The starting design is a nanobody, a single antibody domain that reaches its target mainly through three loops, CDR1 to CDR3. The target is the DRBM domain-containing protein from Sistotremastrum; domains of this family are best known for binding double-stranded RNA. Residues are numbered sequentially along each chain shown.

Target sequence: MPGQTEWQRFQALIRAHQFQTDDYLNKLNELAQQNHINLTWNDTSDGPSHDKLWQSYPTVGGEALGKFLQAAANRQAARGLSAREVYSQIRGL
Starting design: EVQLVESGGGLVQTGDSLRLSCAASGSISTESVYAWFRQAPGKQRELVARVDGDGVPYYADFAKVRFTISRDTAKQTVYLQMSSLRPEDTAVYYCAVLEGETLYWGQGTQVTVSS

Predicted starting complex, target first:
């Protein structure tokens, strides 16, 4: 009981909740909010404005989860890919 | 302050192998994530592979069979072993490291694969 991190708690919540949609970003944000998990997204970008590459990964309870870093042509897409990776990895898919 | 220096790029022929290296200077946590990205002419930079602090790799689909990422934590160095190279692999390859919440980039190394 003592020593369980917010990330460990969030993993258990993800394992217990099968999402019924492919909107993993919104579903993870909702799950975290409903269960008082501090989930934030760390975004960076580089390149000229017409050819930007965005990178994103989550932080849960102050624990940066860079192993889920993903990249895409826009911020929402990068977050979405990262969120899909989180969901897939934790549920064993 | 982190600085990254890539090396190992060059001109090779279809079917050749090439090993890229990236050495990071400065103080880097063993928890940091190292990555390789590439940018072909006229295209957006794309993730090739990443490796986390536990040594667990992730590969883009195009790299999954032919490329291997690895790291040497003591040397703060990440490698990309590329095999069976194709003209489509021609690109500038960039090293990146995620230290804490900051993503640092190298200057890139050119890989050119001729027919």
């Amino acid at each position: 009981m003592p020593g369980q991190t917010e990330w460990q708690r969030f993993q258990a919540l993800i394992r217990a909740h099968q999402f019924q949609t492919d909107d993993y970003l919104n579903k993870l944000n909702e799950l975290a909010q409903q269960n008082h998990i501090n989930l934030t997204w760390n975004d960076t970008s580089d390149g000229p404005s017409h050819d930007k590459l965005w990178q994103s990964y989550p932080t849960v309870g102050g624990e940066a989860l860079g192993k889920f870093l993903q990249a895409a042509a826009n911020r929402q897409a990068a977050r979405g890919l990262s969120a899909r990776e989180v969901y897939s990895q934790i549920r064993g898919l | 302050e982190v600085q990254l220096v890539e090396s190992g790029g060059g001109l090779v022929q279809t079917g050749d192998s090439l090993r890229l290296s990236c050495a990071a200077s400065g103080s880097i946590s063993t928890e940091s994530v190292y990555a390789w990205f590439r940018q072909a002419p006229g295209k957006q930079r794309e993730l090739v592979a990443r490796v986390d602090g536990d040594g667990v790799p992730y590969y883009a689909d195009f790299a999954k069979v032919r490329f291997t990422i690895s790291r040497d934590t003591a040397k703060q160095t990440v490698y990309l072993q590329m095999s069976s190279l194709r003209p489509e692999d021609t690109a500038v390859y960039y090293c990146a490291v995620l230290e804490g919440e900051t993503l640092y980039w190298g200057q890139g190394t050119q890989v050119t694969v001729s027919s």

Structures and effects here are computed, not measured: each effect comes from comparing how a structure prediction model scores the interfaces. Whether any of these designs binds in reality is unknown.

In the predicted complex, the binder sits on target strands and the loops beside them. V33 in CDR1 packs on target G66. In CDR2, R50 hydrogen-bonds to the backbone of target K67 and L69, D52 packs on K67, and Y58 reaches Q70 and E85. In CDR3, L98 packs on Y57 and G66, E101 bonds to Y57 through its own backbone, and L103 packs on Q55. The framework joins in: F37 packs on L53 and A71, Q39 bonds to D51, Q44 packs on A73, R45 forms a salt bridge with D46, and W105 bonds to D46 and packs on Q55. This design is the first baseline.

Problem: A mutant carries V33Q, which puts a polar side chain in CDR1. Is it expected to help or hurt?

Solution: V33Q is expected to hurt, so the baseline stays. V33 packs on target G66, whereas the model cannot place Q33 with confidence. Glutamine's polarity probably suits this nonpolar contact poorly.

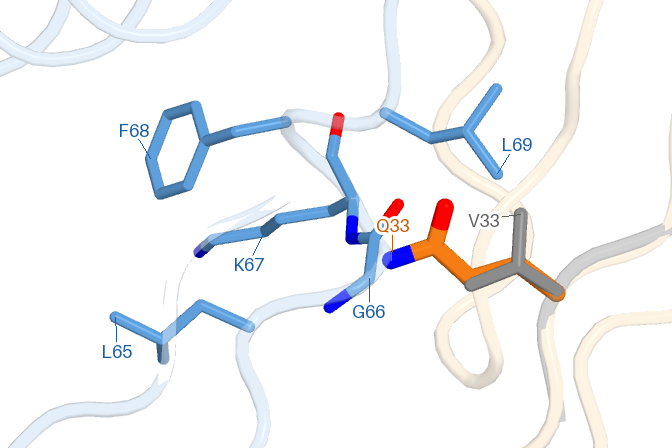
V33Q laid onto the earlier design's pose, with the old side chain gray, the new one orange and target residues, including G66 and K67, blue. Only one of the repeated predictions is pictured each time, with dashes for its possible hydrogen bonds; some don't hold up in repeat predictions, and the text doesn't count them.

Problem: Next comes Y58D in CDR2, an aromatic side chain traded for a small, negative one. Does predicted affinity rise or fall?

Solution: Predicted affinity falls, and the baseline is kept. Y58 hydrogen-bonds to target Q70 and packs on Q70 and E85; D58 has no reliably predicted position. A likely reason is charge, since aspartate and target E85 are both negative.

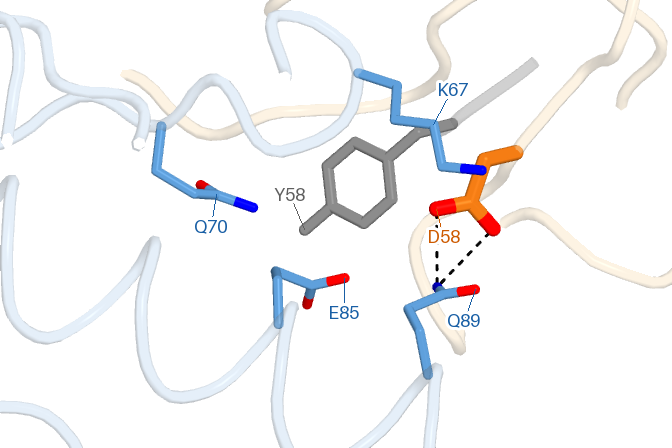
Y58D, shown with target residues K67, Q70, E85 and Q89.

Problem: Two swaps arrive together, V33Y in CDR1 and E101L in CDR3. Is the double mutant superior or inferior to the baseline?

Solution: It is inferior by the score, and the baseline does not change. V33's packing on target G66 and the bond from E101's backbone to Y57 both give way to uncertain placements. Tyrosine's bulk beside G66 may be a problem, but this mutant alone cannot divide the blame.

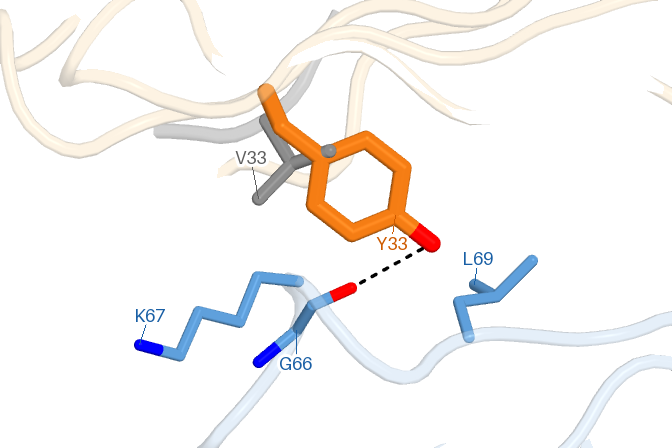
V33Y, shown with target residues G66, K67 and L69.

Problem: Another pair, L98N and G100A, changes two CDR3 positions. Is it computed to be favorable?

Solution: No, the pair is computed to be unfavorable and is set aside. L98 packs on target Y57 and G66, while G100 only grazes Y57; neither replacement is confidently placed. Asparagine's polarity is a plausible cause, though the two swaps are not separated here.

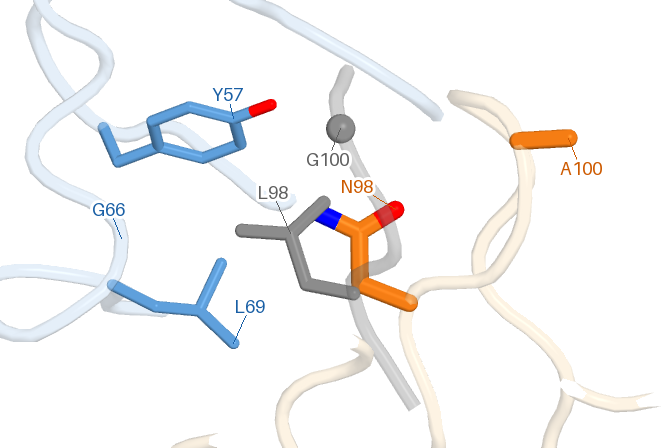
L98N and G100A, shown with target residues Y57, G66 and L69.

Problem: T102P places a proline in CDR3. How does the mutant compare with the baseline?

Solution: It is predicted to bind worse, leaving the baseline in place. T102 has no steady contact with the target, so no lost contact accounts for the result, and P102 is not placed confidently. Proline's rigidity may disturb the loop that carries its neighbors.

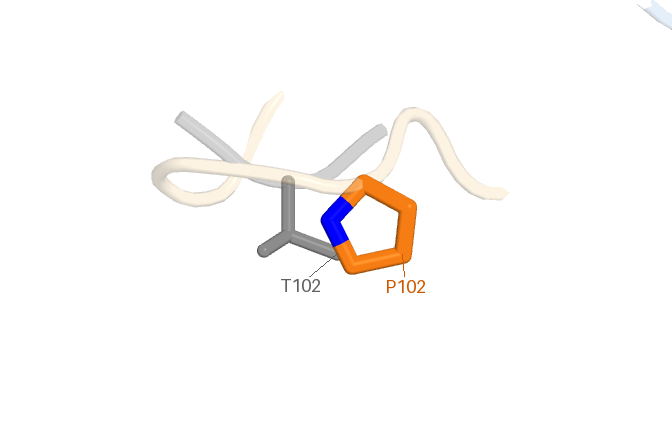
T102P, with no target residue close enough to be drawn.

Problem: L98R exchanges a nonpolar CDR3 side chain for a long, positive one. Help or hurt?

Solution: The swap is expected to hurt, and it is not carried forward. L98 packs on target Y57 and G66, but the model finds no dependable position for R98. Arginine's charge is probably a poor replacement for leucine's nonpolar surface.

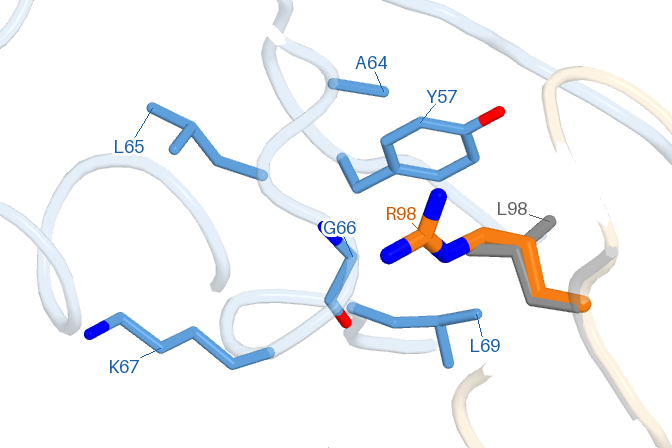
L98R laid onto the earlier design's pose, with target residues including Y57, G66, K67 and L69.

Problem: V33P returns to CDR1 with a side chain that is nonpolar, like valine's. What happens to predicted affinity?

Solution: It falls, so the baseline stands. The packing of V33 on target G66 is replaced by an uncertain placement of P33. Polarity hardly changes, so proline's rigid ring is the likelier cause.

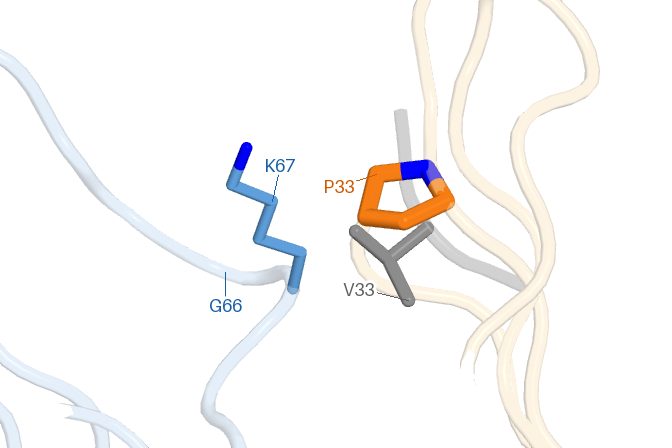
V33P, shown with target residues G66 and K67.

Problem: E101L, seen earlier beside V33Y, is now tried alone. Is it superior or inferior?

Solution: E101L is superior by the score and becomes the new baseline. E101 offers target Y57 only a backbone hydrogen bond; L101 packs on Y57 with its side chain. Nonpolar leucine probably suits that aromatic neighbor, even though W105 loses its hydrogen bond to target D46. The result also shows that adding V33Y to E101L is what spoils the earlier pair.

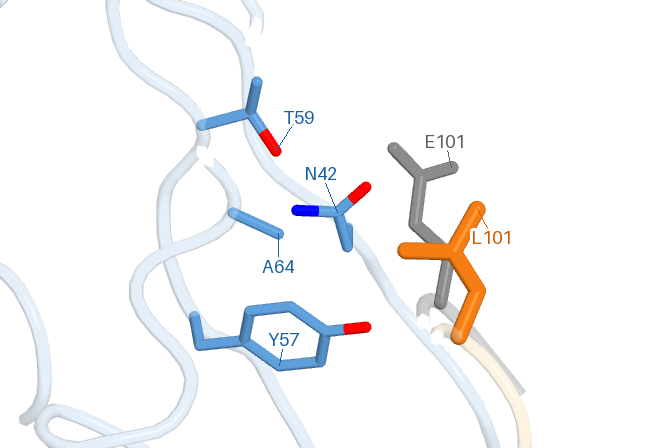
E101L, shown with target residues N42, Y57, T59 and A64.

Problem: On the new baseline, V33Y is combined with L103E in CDR3. Is the pair computed to be favorable or unfavorable?

Solution: It is computed to be strongly unfavorable, and the baseline holds. V33 packs on target G66 and L103 on Q55, yet neither new side chain is placed with confidence. V33Y already counts against a design carrying L101; glutamate's charge may add to the harm, but L103E is not tested alone.

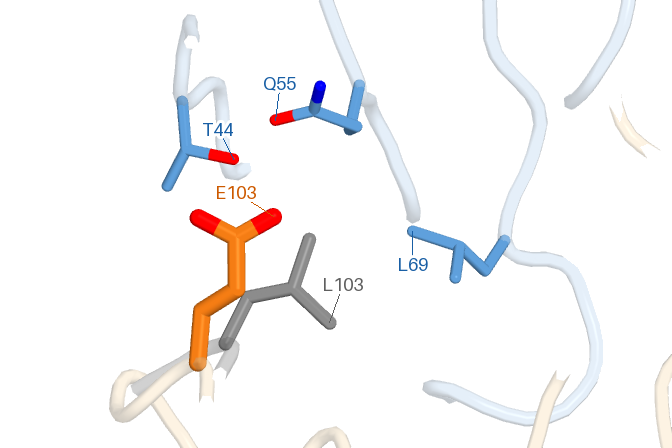
L103E laid onto the earlier design's pose, with target residues T44, Q55 and L69.

Problem: R50Q removes a positive charge from CDR2. Does the mutant bind better or worse by prediction?

Solution: It is predicted to bind much worse and is dropped. In this baseline, R50 hydrogen-bonds to the backbone of target K67 and L69, packs on K67 and F68, and forms a salt bridge with E85. Q50 has no confident placement. Being uncharged, glutamine cannot replace the salt bridge, which may explain the loss in this setting.

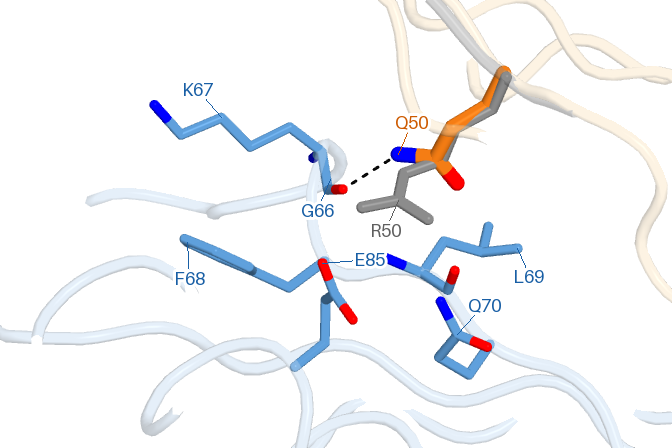
R50Q, shown with target residues including K67, L69, Q70 and E85.

Problem: L98V is a modest change in CDR3, from one nonpolar side chain to a smaller one. Is it expected to help?

Solution: No, it is expected to hurt, and L98 remains in the baseline. V98 still packs on target Y57 and G66 and adds L69. Nearby, V33 gains K67, F37 gains L69, and G100's backbone bonds to Y57, but L101 loses its packing on Y57. The contact list does not settle the matter; valine's smaller size may fill the site less well.

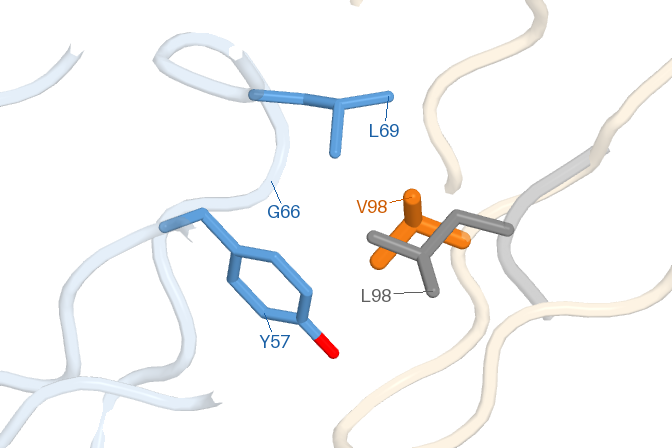
L98V, shown with target residues Y57, G66 and L69.

Problem: R50Q comes back, this time with L103M in CDR3. Where does predicted affinity go?

Solution: Predicted affinity rises, and both swaps enter the baseline. Q50 keeps a hydrogen bond to the backbone of target K67 but gives up R50's other contacts. M103 packs on L69 where L103 packs on Q55, and L98 loses G66. Since R50Q alone is computed to hurt, the gain depends on the company of L103M, which is never tried by itself. The contacts do not show why the pair works.

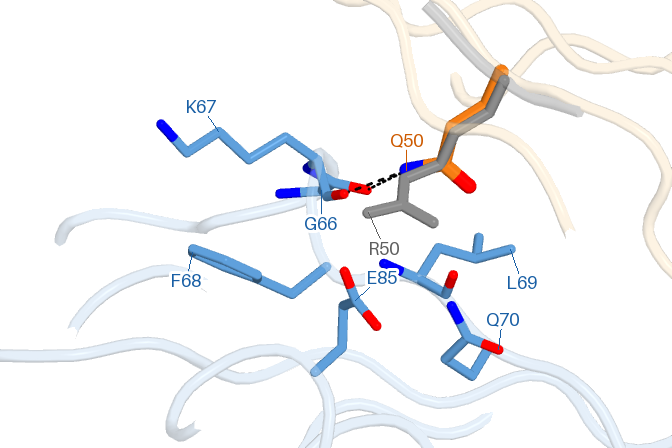
R50Q, shown with target residues including K67, L69, Q70 and E85.

Problem: Y58L replaces an aromatic CDR2 side chain with a smaller nonpolar one. Is the mutant superior to the baseline?

Solution: It is superior by the score, and L58 is carried forward. Y58 packs on target Q70 and E85 in this baseline, while L58 packs on E85 alone. With fewer contacts listed, the gain is not explained by the contacts.

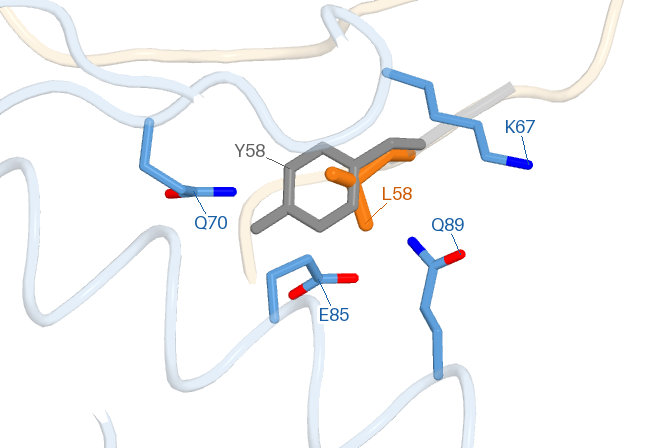
Y58L, shown with target residues K67, Q70, E85 and Q89.

Problem: Q50R restores the original CDR2 arginine, now alongside M103 and L58. Is that favorable?

Solution: It is computed to be highly unfavorable, so Q50 stays. R50 keeps the hydrogen bond to the backbone of target K67 and even adds packing on K67, but its former salt bridge with E85 does not reappear. The contacts leave the size of the loss unexplained.

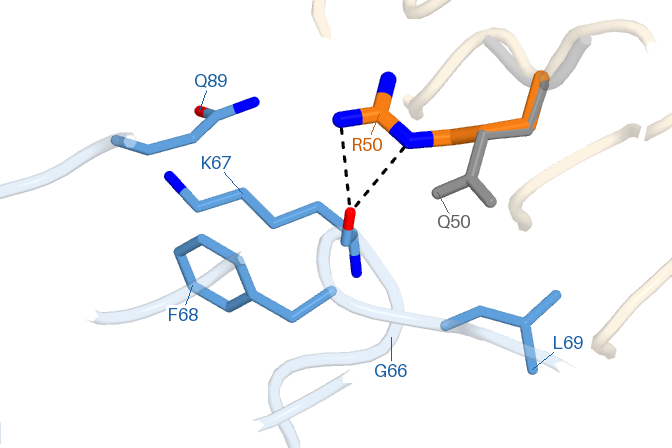
Q50R, shown with target residues including G66, K67, L69 and Q89.

Problem: L98D brings a negative charge to CDR3. Does it help or hurt?

Solution: It is expected to hurt badly, and the baseline is unchanged. L98 here packs on target Y57 and L69; D98 cannot be placed reliably. Aspartate's charge is probably ill suited to a spot where leucine meets nonpolar L69.

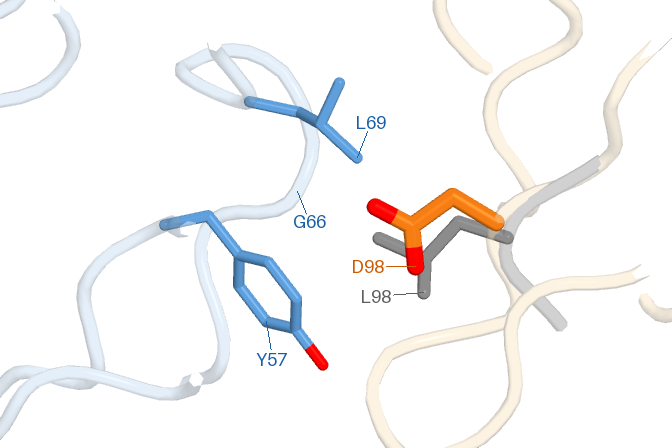
L98D laid onto the earlier design's pose, with target residues Y57, G66 and L69.

Problem: L98F and L101Y together bring two aromatic side chains into CDR3. Is the mutant predicted to bind better or worse?

Solution: Much worse, by prediction, and neither swap is kept. L98 packs on target Y57 and L69, and L101 on Y57; both replacements lack a confident position. Extra bulk may be the trouble, but the pair does not say which swap matters.

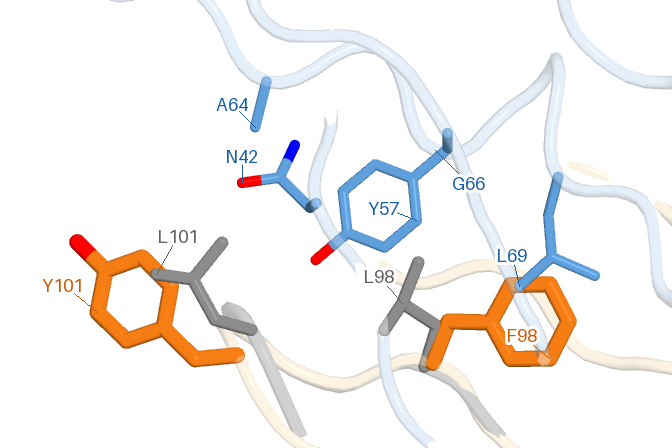
L98F and L101Y laid onto the earlier design's pose, with target residues including Y57, A64, G66 and L69.

Problem: L98F is now tested without L101Y. How does it fare?

Solution: It is far inferior by the score, and the baseline keeps L98. The leucine's packing on target Y57 and L69 again gives way to an uncertain placement. Phenylalanine is nonpolar too, so its larger size is the likelier cause. L98F is thus enough to hurt, while the effect of L101Y remains open.

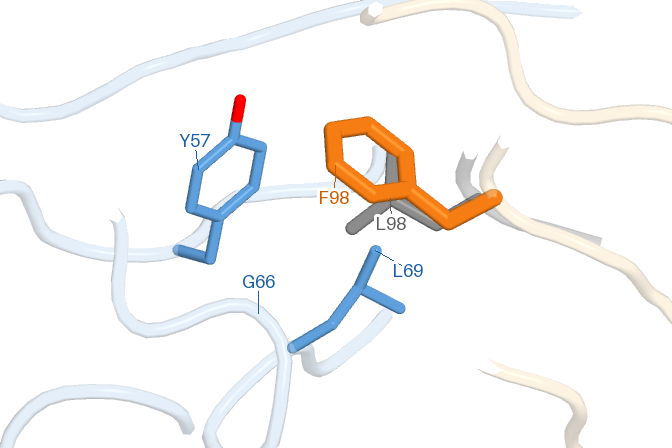
L98F, shown with target residues Y57, G66 and L69.

The overall best is the baseline carrying E101L, R50Q, L103M and Y58L, computed to be far superior to the starting design.

Final design: EVQLVESGGGLVQTGDSLRLSCAASGSISTESVYAWFRQAPGKQRELVAQVDGDGVPLYADFAKVRFTISRDTAKQTVYLQMSSLRPEDTAVYYCAVLEGLTMYWGQGTQVTVSS

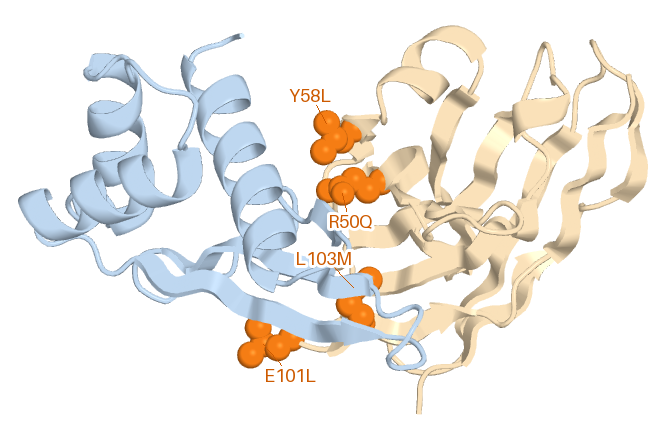
The whole final complex, with the target pale blue, the binder pale orange and the side chains that differ from the start as orange spheres.

What this target wants, as far as the predictions favor, is a nonpolar CDR3 surface against Y57 and L69. Position 98 is the most demanding: leucine is favored, while smaller valine, bulkier phenylalanine and charged arginine or aspartate all score worse. Leucine at 101 is favored over glutamate and packs on Y57. In CDR1, compact valine at 33 suits G66; glutamine and proline are disfavored, as is tyrosine when L101 is present.

CDR2 depends more on context. Glutamine at 50, bonding to the backbone of K67, is favored together with methionine at 103, but not with leucine there. At 58, beside E85, leucine is favored over tyrosine, and aspartate scores worse than tyrosine. Proline at 102 is best avoided, even though that position has no steady target contact.

The framework also supports the predicted interface, with R45 paired to D46, Q39 bonded to D51, and F37, Q44 and W105 packing nearby. None of these positions is varied, so keeping them is a cautious choice rather than a tested lesson.